# Reading a nanobody interface on an aldolase

How can one small protein complement a surface that is acidic, basic and oily all at once? That is the problem posed by this site on 2,4-dihydroxyhept-2-ene-1,7-dioic acid aldolase from Alcanivorax. Its helices set glutamates beside arginines, with histidines and hydrophobic side chains nearby, so a charge that attracts one residue may repel the next.

Target sequence: MEHAHGFAATGQASLYLKKLCRHFSHKLETQFDDHNGVIRFPFGTCELSADEQALHLHCQAGSNDLERLREIIDSHLARFTTREPVTLRWH

Starting nanobody (VHH): QVQLVESGGGLVQPGGSLRLSCAASGIDFIILFMGWYRQAPGKQRELVARSSSSGRIKYADSVKGRFTISRDNDKSTVYLQMNSLKPEDTAVYYCNIEAWDDSGGRVGTSWGQGTQVTVSS

This is the structural model for those sequences.
């Protein structure tokens, strides 16, 4: 099981957290509020937290699935941020 | 159903160039990765180059500086420009995609049928 941490500086962190979680809740087990969320993928989990300055992600998956998880999150976040230059940095 | 159409293979002299292309159609998915693998007789299939949707690119060490992967997102097409070709580049080259199916909540993988590249005097 490997872990990845994502960080995006934004004053709209709660908005993006809710948009991501609402999107995935249609097909995946998802729980969220204004500040925290969990998205359960078939191959891993992504935990989200939002404060006034940043969106934080903590994802975990098996060896080969973590990169897929990051790309899924990156591609979906890009849909919401076309007017604001927000990019996740992964560690 | 997903279809991958590969083109651009052939016979070329050492030092020559080829451009491979792979067009994907029938995809209702979000493409995560598009790339190229190759397999020479008696060897394992190996990654040549891969491009992620977020712009991350990976090359095999043996092709860095000689091969360039690029994408046309509007056409769901990936290209591999192959310069300074060597006999050891001789292989069947396979297009590969991985895509996220939002409606099914899963990752799918597709492979092309392969195109032969032969580098010979």
């Amino acid at each position: 099981m490997e872990h990845a941490h994502g960080f995006a500086a934004t004053g709209q962190a709660s908005l993006y957290l809710k948009k991501l979680c609402r999107h995935f809740s249609h097909k995946l087990e998802t729980q969220f509020d204004d500040h925290n969320g969990v998205i359960r993928f078939p191959f891993g989990t992504c935990e989200l937290s939002a404060d006034e300055q940043a969106l934080h992600l903590h994802c975990q998956a098996g060896s080969n699935d973590l990169e897929r998880l990051r790309e899924i999150i990156d591609s979906h976040l890009a849909r919401f941020t076309t007017r604001e230059p927000v990019t996740l940095r992964w560690h | 159903q997903v279809q991958l159409v590969e083109s651009g293979g052939g016979l070329v002299q050492p030092g020559g160039s080829l451009r491979l292309s792979c067009a994907a159609s029938g995809i209702d998915f979000i493409i995560l990765f598009m790339g190229w693998y190759r397999q020479a007789p008696g060897k394992q299939r190996e990654l040549v180059a891969r491009s992620s949707s977020s712009g991350r690119i990976k090359y095999a060490d043996s092709v860095k500086g000689r091969f360039t992967i690029s994408r046309d997102n509007d056409k769901s097409t990936v290209y591999l420009q192959m310069n300074s070709l060597k006999p050891e580049d001789t292989a069947v080259y396979y297009c590969n995609i991985e895509a996220w199916d939002d409606s099914g909540g899963r990752v799918g993988t597709s492979w092309g049928q392969g195109t032969q590249v032969t580098v010979s005097s």

Every structure and outcome here is a model's prediction, untested by experiment. Residues are numbered sequentially along each chain, without an antibody numbering scheme. Each candidate carries one mutation in the binder's CDR loops and is compared with the incumbent, the best design so far.

## Around the target's Arg68 and Glu71

Problem: The binder's Val107, in CDR3, rests against the target's Phe43 and Arg68. Does V107K improve predicted binding?

Solution: No, it is predicted to bind worse, and is dropped. Lysine keeps both contacts and forms a salt bridge with the target's Asp65, but it also brings positive charge near Arg68. That repulsion may outweigh the new attraction.

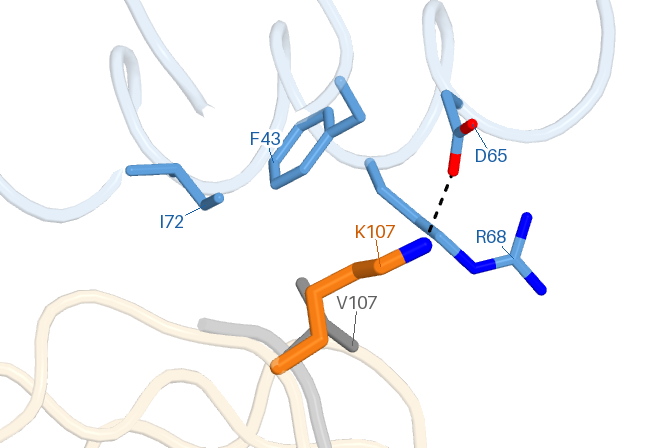
V107K beside the target's Phe43, Asp65 and Arg68, with the old side chain gray, the new one orange and target residues blue. Only one of the repeated predictions is pictured each time, with dashes for its possible hydrogen bonds; only those that persist from model to model count as bonds in the text.

Problem: In CDR1, the binder's Leu32 lies against the target's Glu71 and Ile72. Does L32R tighten or loosen the modelled complex?

Solution: It loosens the model greatly, so leucine stays. No reliable binding arrangement emerges, leaving no new contacts to inspect. A long, charged side chain probably fits poorly against Ile72.

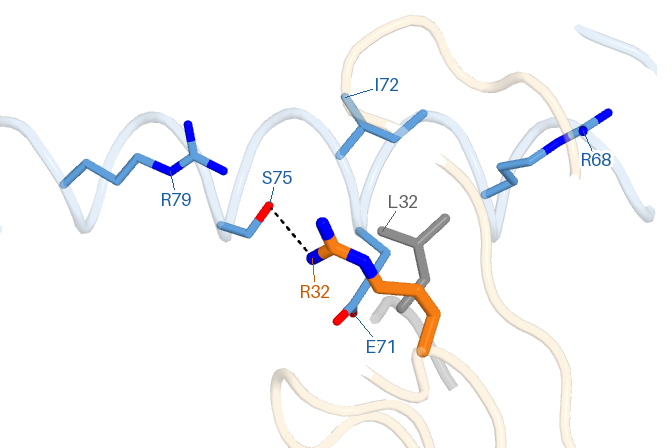
L32R with the target's Arg68, Glu71 and Ile72.

Problem: The binder's neighbouring Phe33 spans the target's Glu67, Arg68 and Glu71. What verdict does F33W deserve?

Solution: Unfavourable; predicted binding falls, and phenylalanine remains. Tryptophan retains only Glu67, although the binder's Leu32 now reaches Arg68. The larger ring apparently cannot lie along the helix in the same way.

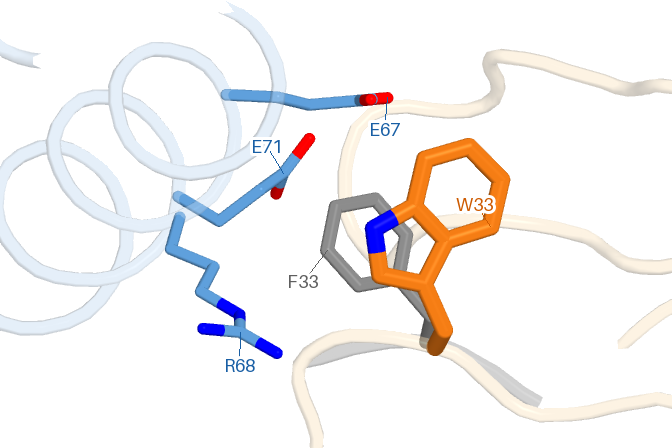
F33W with the target's Glu67, Arg68 and Glu71.

## CDR2 and the target's glutamates

Problem: The binder's Ser53 hydrogen-bonds to the target's Glu71. Does S53V help the binder in the model?

Solution: No, predicted binding stays about the same, and the incumbent stands. Valine leans on Glu71 without a hydrogen bond, and the binder's Ser103 loses its backbone bond to the target's Lys27. Ser53 may be dispensable because the binder's Ser52 and Ser54 also hold Glu71.

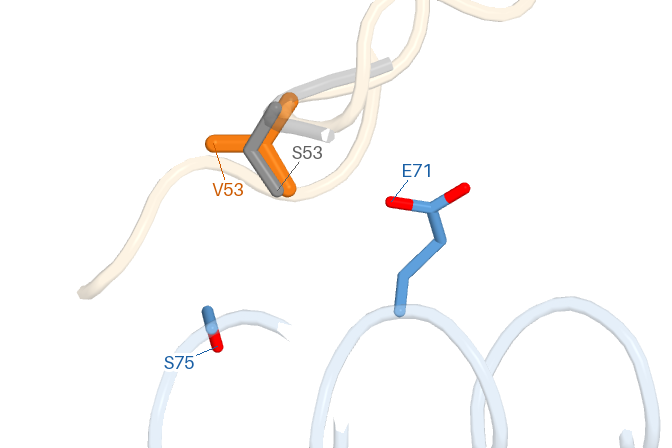
S53V with the target's Glu71 and Ser75.

Problem: The binder's Arg50 forms a salt bridge with the target's Glu67. Is the computed complex tighter or looser with R50H?

Solution: It is looser, so arginine is kept. Histidine only grazes Glu67. Shorter and mostly uncharged at neutral pH, it probably cannot replace the ion pair.

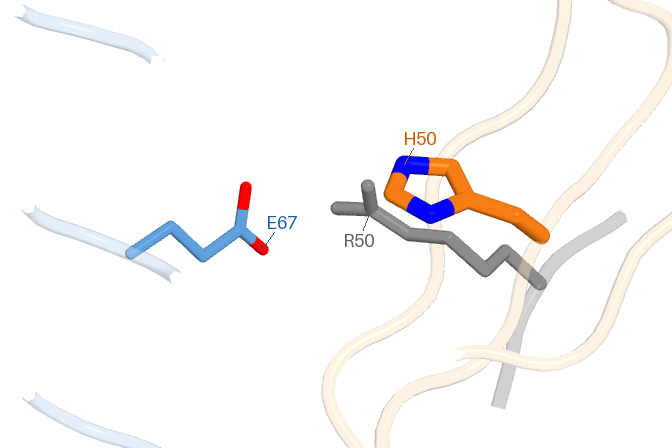
R50H with the target's Glu67.

## CDR3 and the target's aromatic residues

Problem: The binder's Asp102 hydrogen-bonds to the target's His23 and His76 and pairs with its Arg79. How should we judge D102S?

Solution: Neutral; expected binding is flat, and the mutation is not adopted. Serine merely brushes the target's His23, Lys27 and His76, while the binder's Trp100 gains contact with His76. Perhaps that compensates, or perhaps the aspartate's bonds barely repay the cost of shedding water.

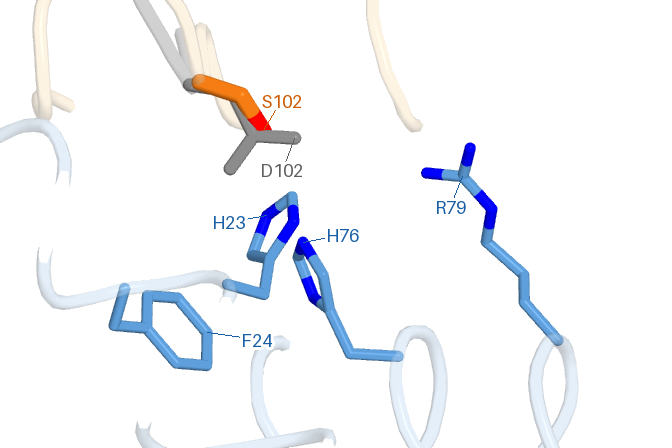
D102S with the target's His23, His76 and Arg79.

Problem: The binder's Trp100 nestles among the target's Phe24, Leu28, Phe41, Phe43 and Ile72. Does W100T raise predicted affinity?

Solution: No, predicted affinity drops, and tryptophan stays. Threonine makes no lasting contact with the target. The binder's Asp102 switches to backbone hydrogen bonds with the target's histidines, and Ser103 trades its bond to the target's Lys27 for simple contact. The likely cost is a hydrophobic pocket left empty.

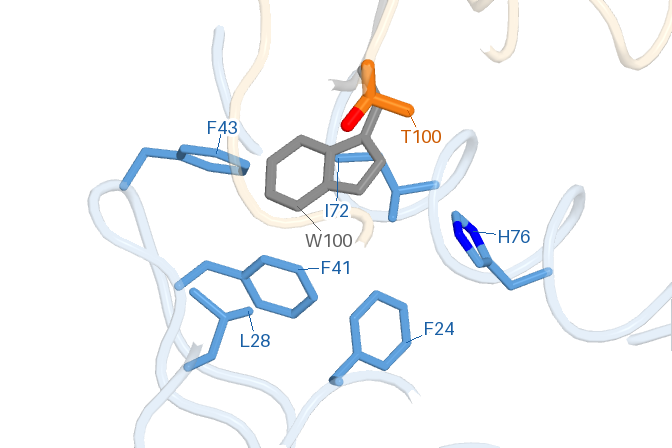
W100T with the target's Phe24, Leu28, Phe41, Phe43 and Ile72.

Problem: Return to the binder's Val107, against the target's Phe43 and Arg68. Does V107Q tighten or loosen the modelled complex?

Solution: Neither; the prediction is essentially unchanged, so the incumbent holds. Glutamine keeps both contacts and hydrogen-bonds to Arg68. It avoids lysine's repulsion, but the new bond may only offset placing a polar group beside Phe43.

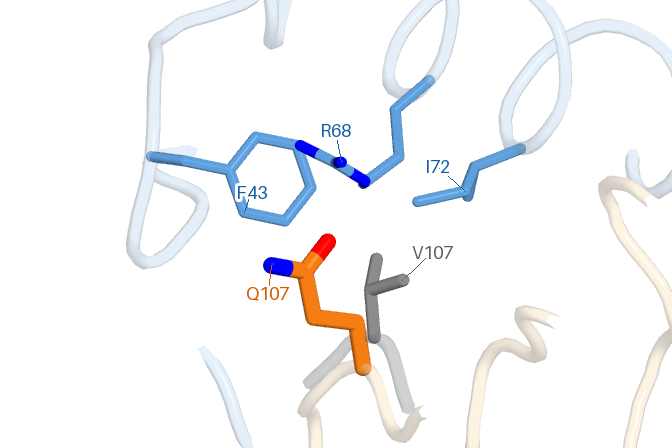
V107Q with the target's Phe43, Arg68 and Ile72.

## Along the target's Glu67–Ile72 stretch and out to Lys27

Problem: In CDR2, the binder's Ser52 sits against the target's Glu71 and hydrogen-bonds to it. What is the verdict on S52R?

Solution: Strongly unfavourable; predicted binding falls sharply, and serine is retained. The model cannot place this candidate with confidence. Arginine complements glutamate in charge, but there is probably no room for it where serine fits so closely.

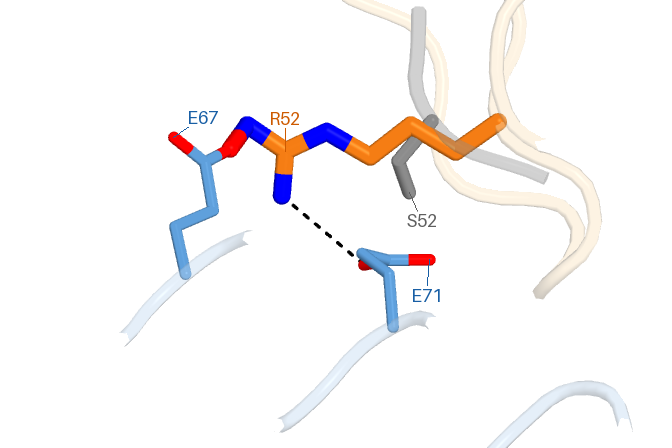
S52R with the target's Glu67 and Glu71.

Problem: The binder's Val107 still meets the target's Phe43 and Arg68. Does V107L improve predicted binding?

Solution: Yes, predicted binding rises, and this candidate becomes the incumbent. Leucine touches the same residues, and its extra reach may cover them better without the charge of lysine or the polarity of glutamine. The gain comes even though the binder's Arg50 now sits near Arg68 and its Ser103 loses the bond to the target's Lys27.

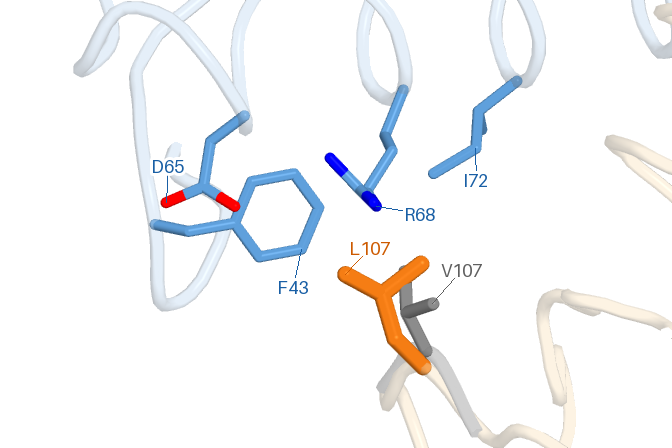
V107L with the target's Phe43, Arg68 and Ile72.

Problem: In CDR3, the binder's Glu98 makes a salt bridge with the target's Arg68. Does E98K tighten or loosen the computed complex?

Solution: It loosens the computed complex severely and is discarded. No dependable structure of the pair results. Reversing the charge presumably turns an attraction to Arg68 into a repulsion.

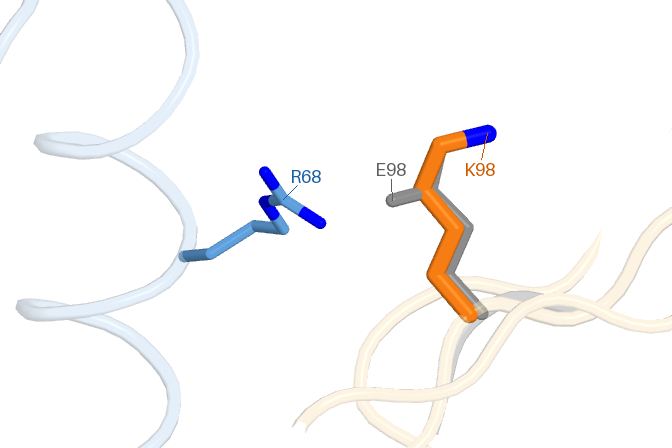
E98K with the target's Arg68.

Problem: The binder's Gly104, also in CDR3, only skims the target's Lys27. What verdict would you give G104L?

Solution: Neutral; predicted binding hardly moves, and glycine stays. Leucine makes the same glancing contact, which suggests that the added bulk finds little target surface to cover.

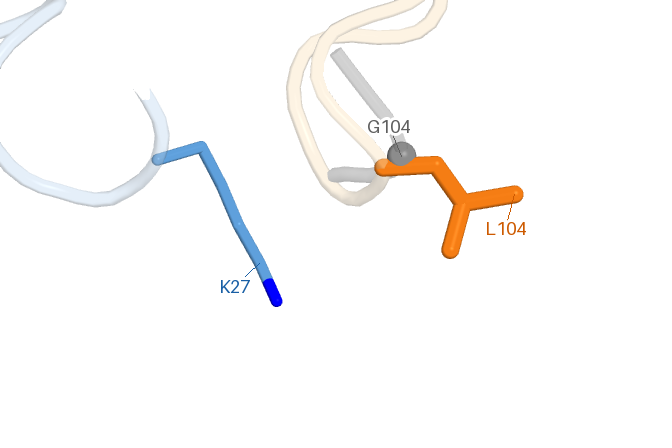
G104L with the target's Lys27.

Problem: Consider again the binder's Leu32, against the target's Glu71 and Ile72. Does L32H make for better binding in the model?

Solution: No, predicted binding is much worse, so leucine remains. Histidine scarcely reaches Glu71, and the binder settles into a different position. Its Ile31 takes over Glu71 and Ile72, its Arg56 bonds to the backbone of the target's Leu88, and its Glu98 loses the bridge to the target's Arg68. Together with L32R, this suggests that nonpolar packing here helps seat the whole binder.

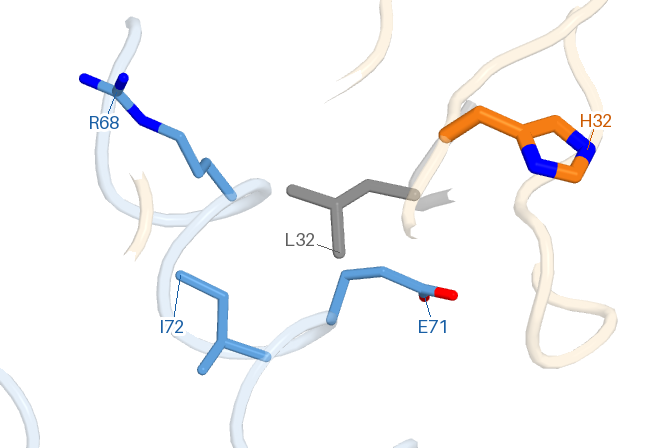
L32H with the target's Arg68, Glu71 and Ile72.

## CDR3 and CDR1 across the site

Problem: In the incumbent, the binder's Asp102 hydrogen-bonds to the target's His23 and His76 and presses against the latter. Does D102Y tighten or loosen the modelled complex?

Solution: The modelled complex becomes far looser, and aspartate is kept. Tyrosine lies against both histidines and bonds only to His76. Since serine is tolerated here, lost bonds or charge seem an insufficient explanation; the ring may simply be too bulky.

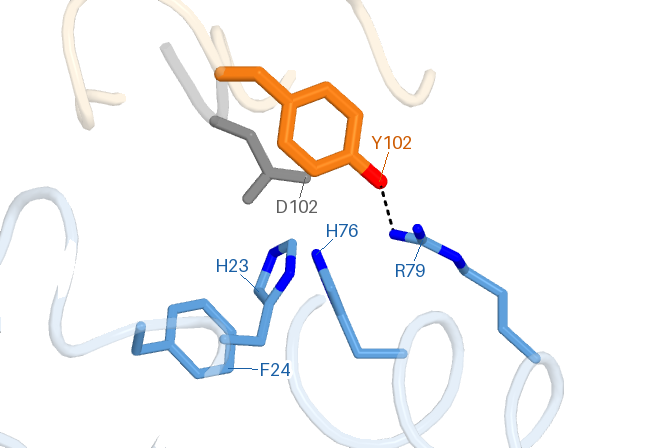
D102Y with the target's His23, His76 and Arg79.

Problem: The binder's Ala99, in CDR3, has no persistent contact with the target. What verdict does A99G earn?

Solution: Favourable; predicted binding goes up, and the incumbent now carries both V107L and A99G. Glycine makes no lasting contact either, and the binder's Ser53 loses its bond to the target's Glu71, so the contacts do not explain the gain. Extra backbone freedom might help the adjacent Trp100 settle, but that is conjecture.

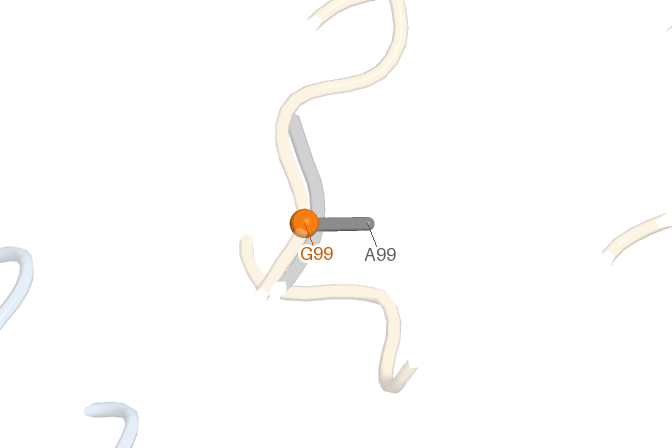
A99G, with no target residue close enough to be drawn.

Problem: The binder's Phe33 still covers the target's Glu67, Arg68 and Glu71. Does F33R strengthen predicted binding?

Solution: No, predicted binding weakens, and the incumbent stands. Arginine forms salt bridges with both glutamates but sits near the positive Arg68. The binder's Arg50 loses Glu67 while Arg56 gains it, Ser52 lies less snugly against Glu71, and Ser103 regains the target's Lys27. As with tryptophan, losing phenylalanine's fit probably matters, and the reshuffled charges do not make up for it.

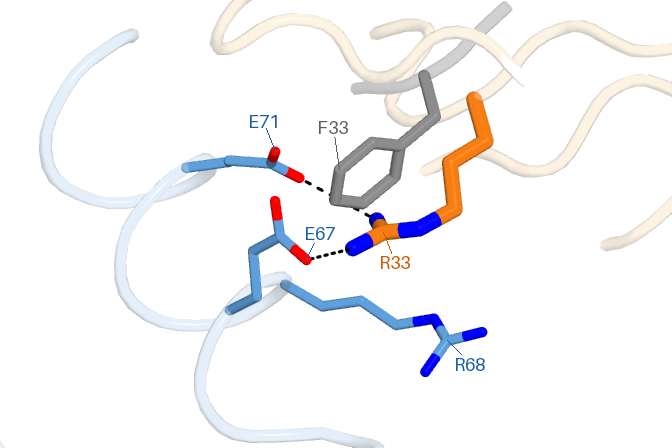
F33R with the target's Glu67, Arg68 and Glu71.

Problem: The binder's Gly104 remains in faint contact with the target's Lys27. Is the computed complex tighter or looser with G104V?

Solution: Neither; it is about the same, so valine is not carried forward. It too only brushes Lys27, though the binder's Ser103 recovers its backbone bond to that residue. Like the leucine result, this points to a tolerant position at the rim.

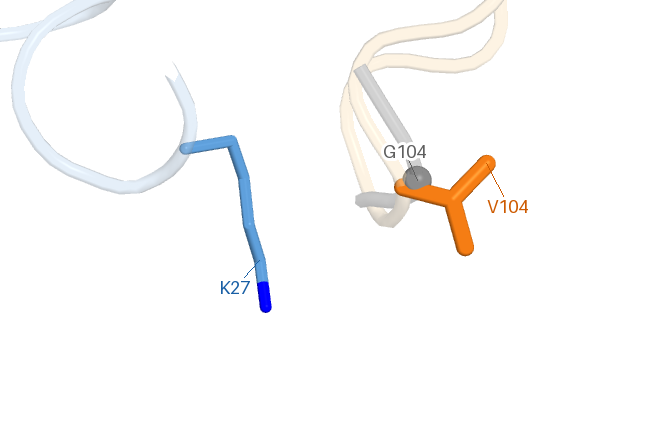
G104V with the target's Lys27.

Problem: Next door, the binder's Gly105 lightly touches the target's Lys27, Leu28 and Pro42. How should we judge G105E?

Solution: Strongly unfavourable; expected binding drops steeply, and glycine stays. Glutamate lies against Lys27 and Leu28 and bonds to Leu28's backbone, while the binder's Ser103 again bonds to Lys27. However, the binder's Trp100 loses Leu28, and its Ile30 loses the target's Arg79. The new side chain probably intrudes on the pocket's edge and disturbs the loop.

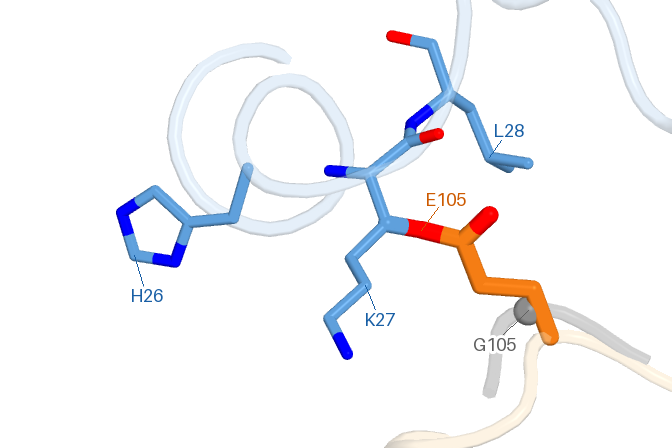
G105E with the target's Lys27 and Leu28.

## What this target wants

The best design combines V107L and A99G. Its modelled interface is confident, and it is predicted to bind far better than the starting nanobody.

Final sequence: QVQLVESGGGLVQPGGSLRLSCAASGIDFIILFMGWYRQAPGKQRELVARSSSSGRIKYADSVKGRFTISRDNDKSTVYLQMNSLKPEDTAVYYCNIEGWDDSGGRLGTSWGQGTQVTVSS

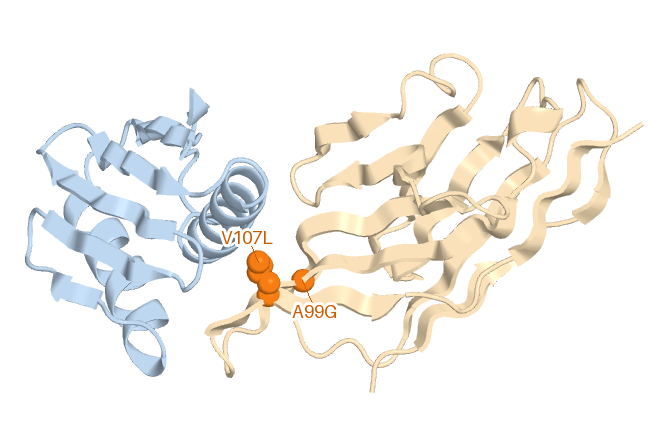
The whole final complex, with the target pale blue, the binder pale orange and the side chains that differ from the start as orange spheres.

The predictions favour a well-fitted hydrophobic core. On the binder, that means a large aromatic, Trp100, in the target's phenylalanine-lined pocket, aliphatic Leu32 against the target's Ile72, Phe33 along the same helix, and Leu107 against the target's Phe43 and Arg68.

Around that core, they favour the binder's acidic Glu98 opposite the target's Arg68, its long, basic Arg50 opposite Glu67, and its small Ser52 hydrogen-bonding to Glu71. Ser54 also holds Glu71, though it is never varied. In CDR3, glycine is preferred over alanine at 99 and over glutamate at 105, and position 102 accepts a small polar residue. Positions 53 and 104 tolerate the substitutions tried, with no predicted gain.

The models argue against polar residues at binder position 32, a larger ring at 33, bulk at 52 or 102, and added positive charge near the target's Arg68. A new salt bridge or hydrogen bond is no guarantee of stronger predicted binding: at this site, fit appears to count for more.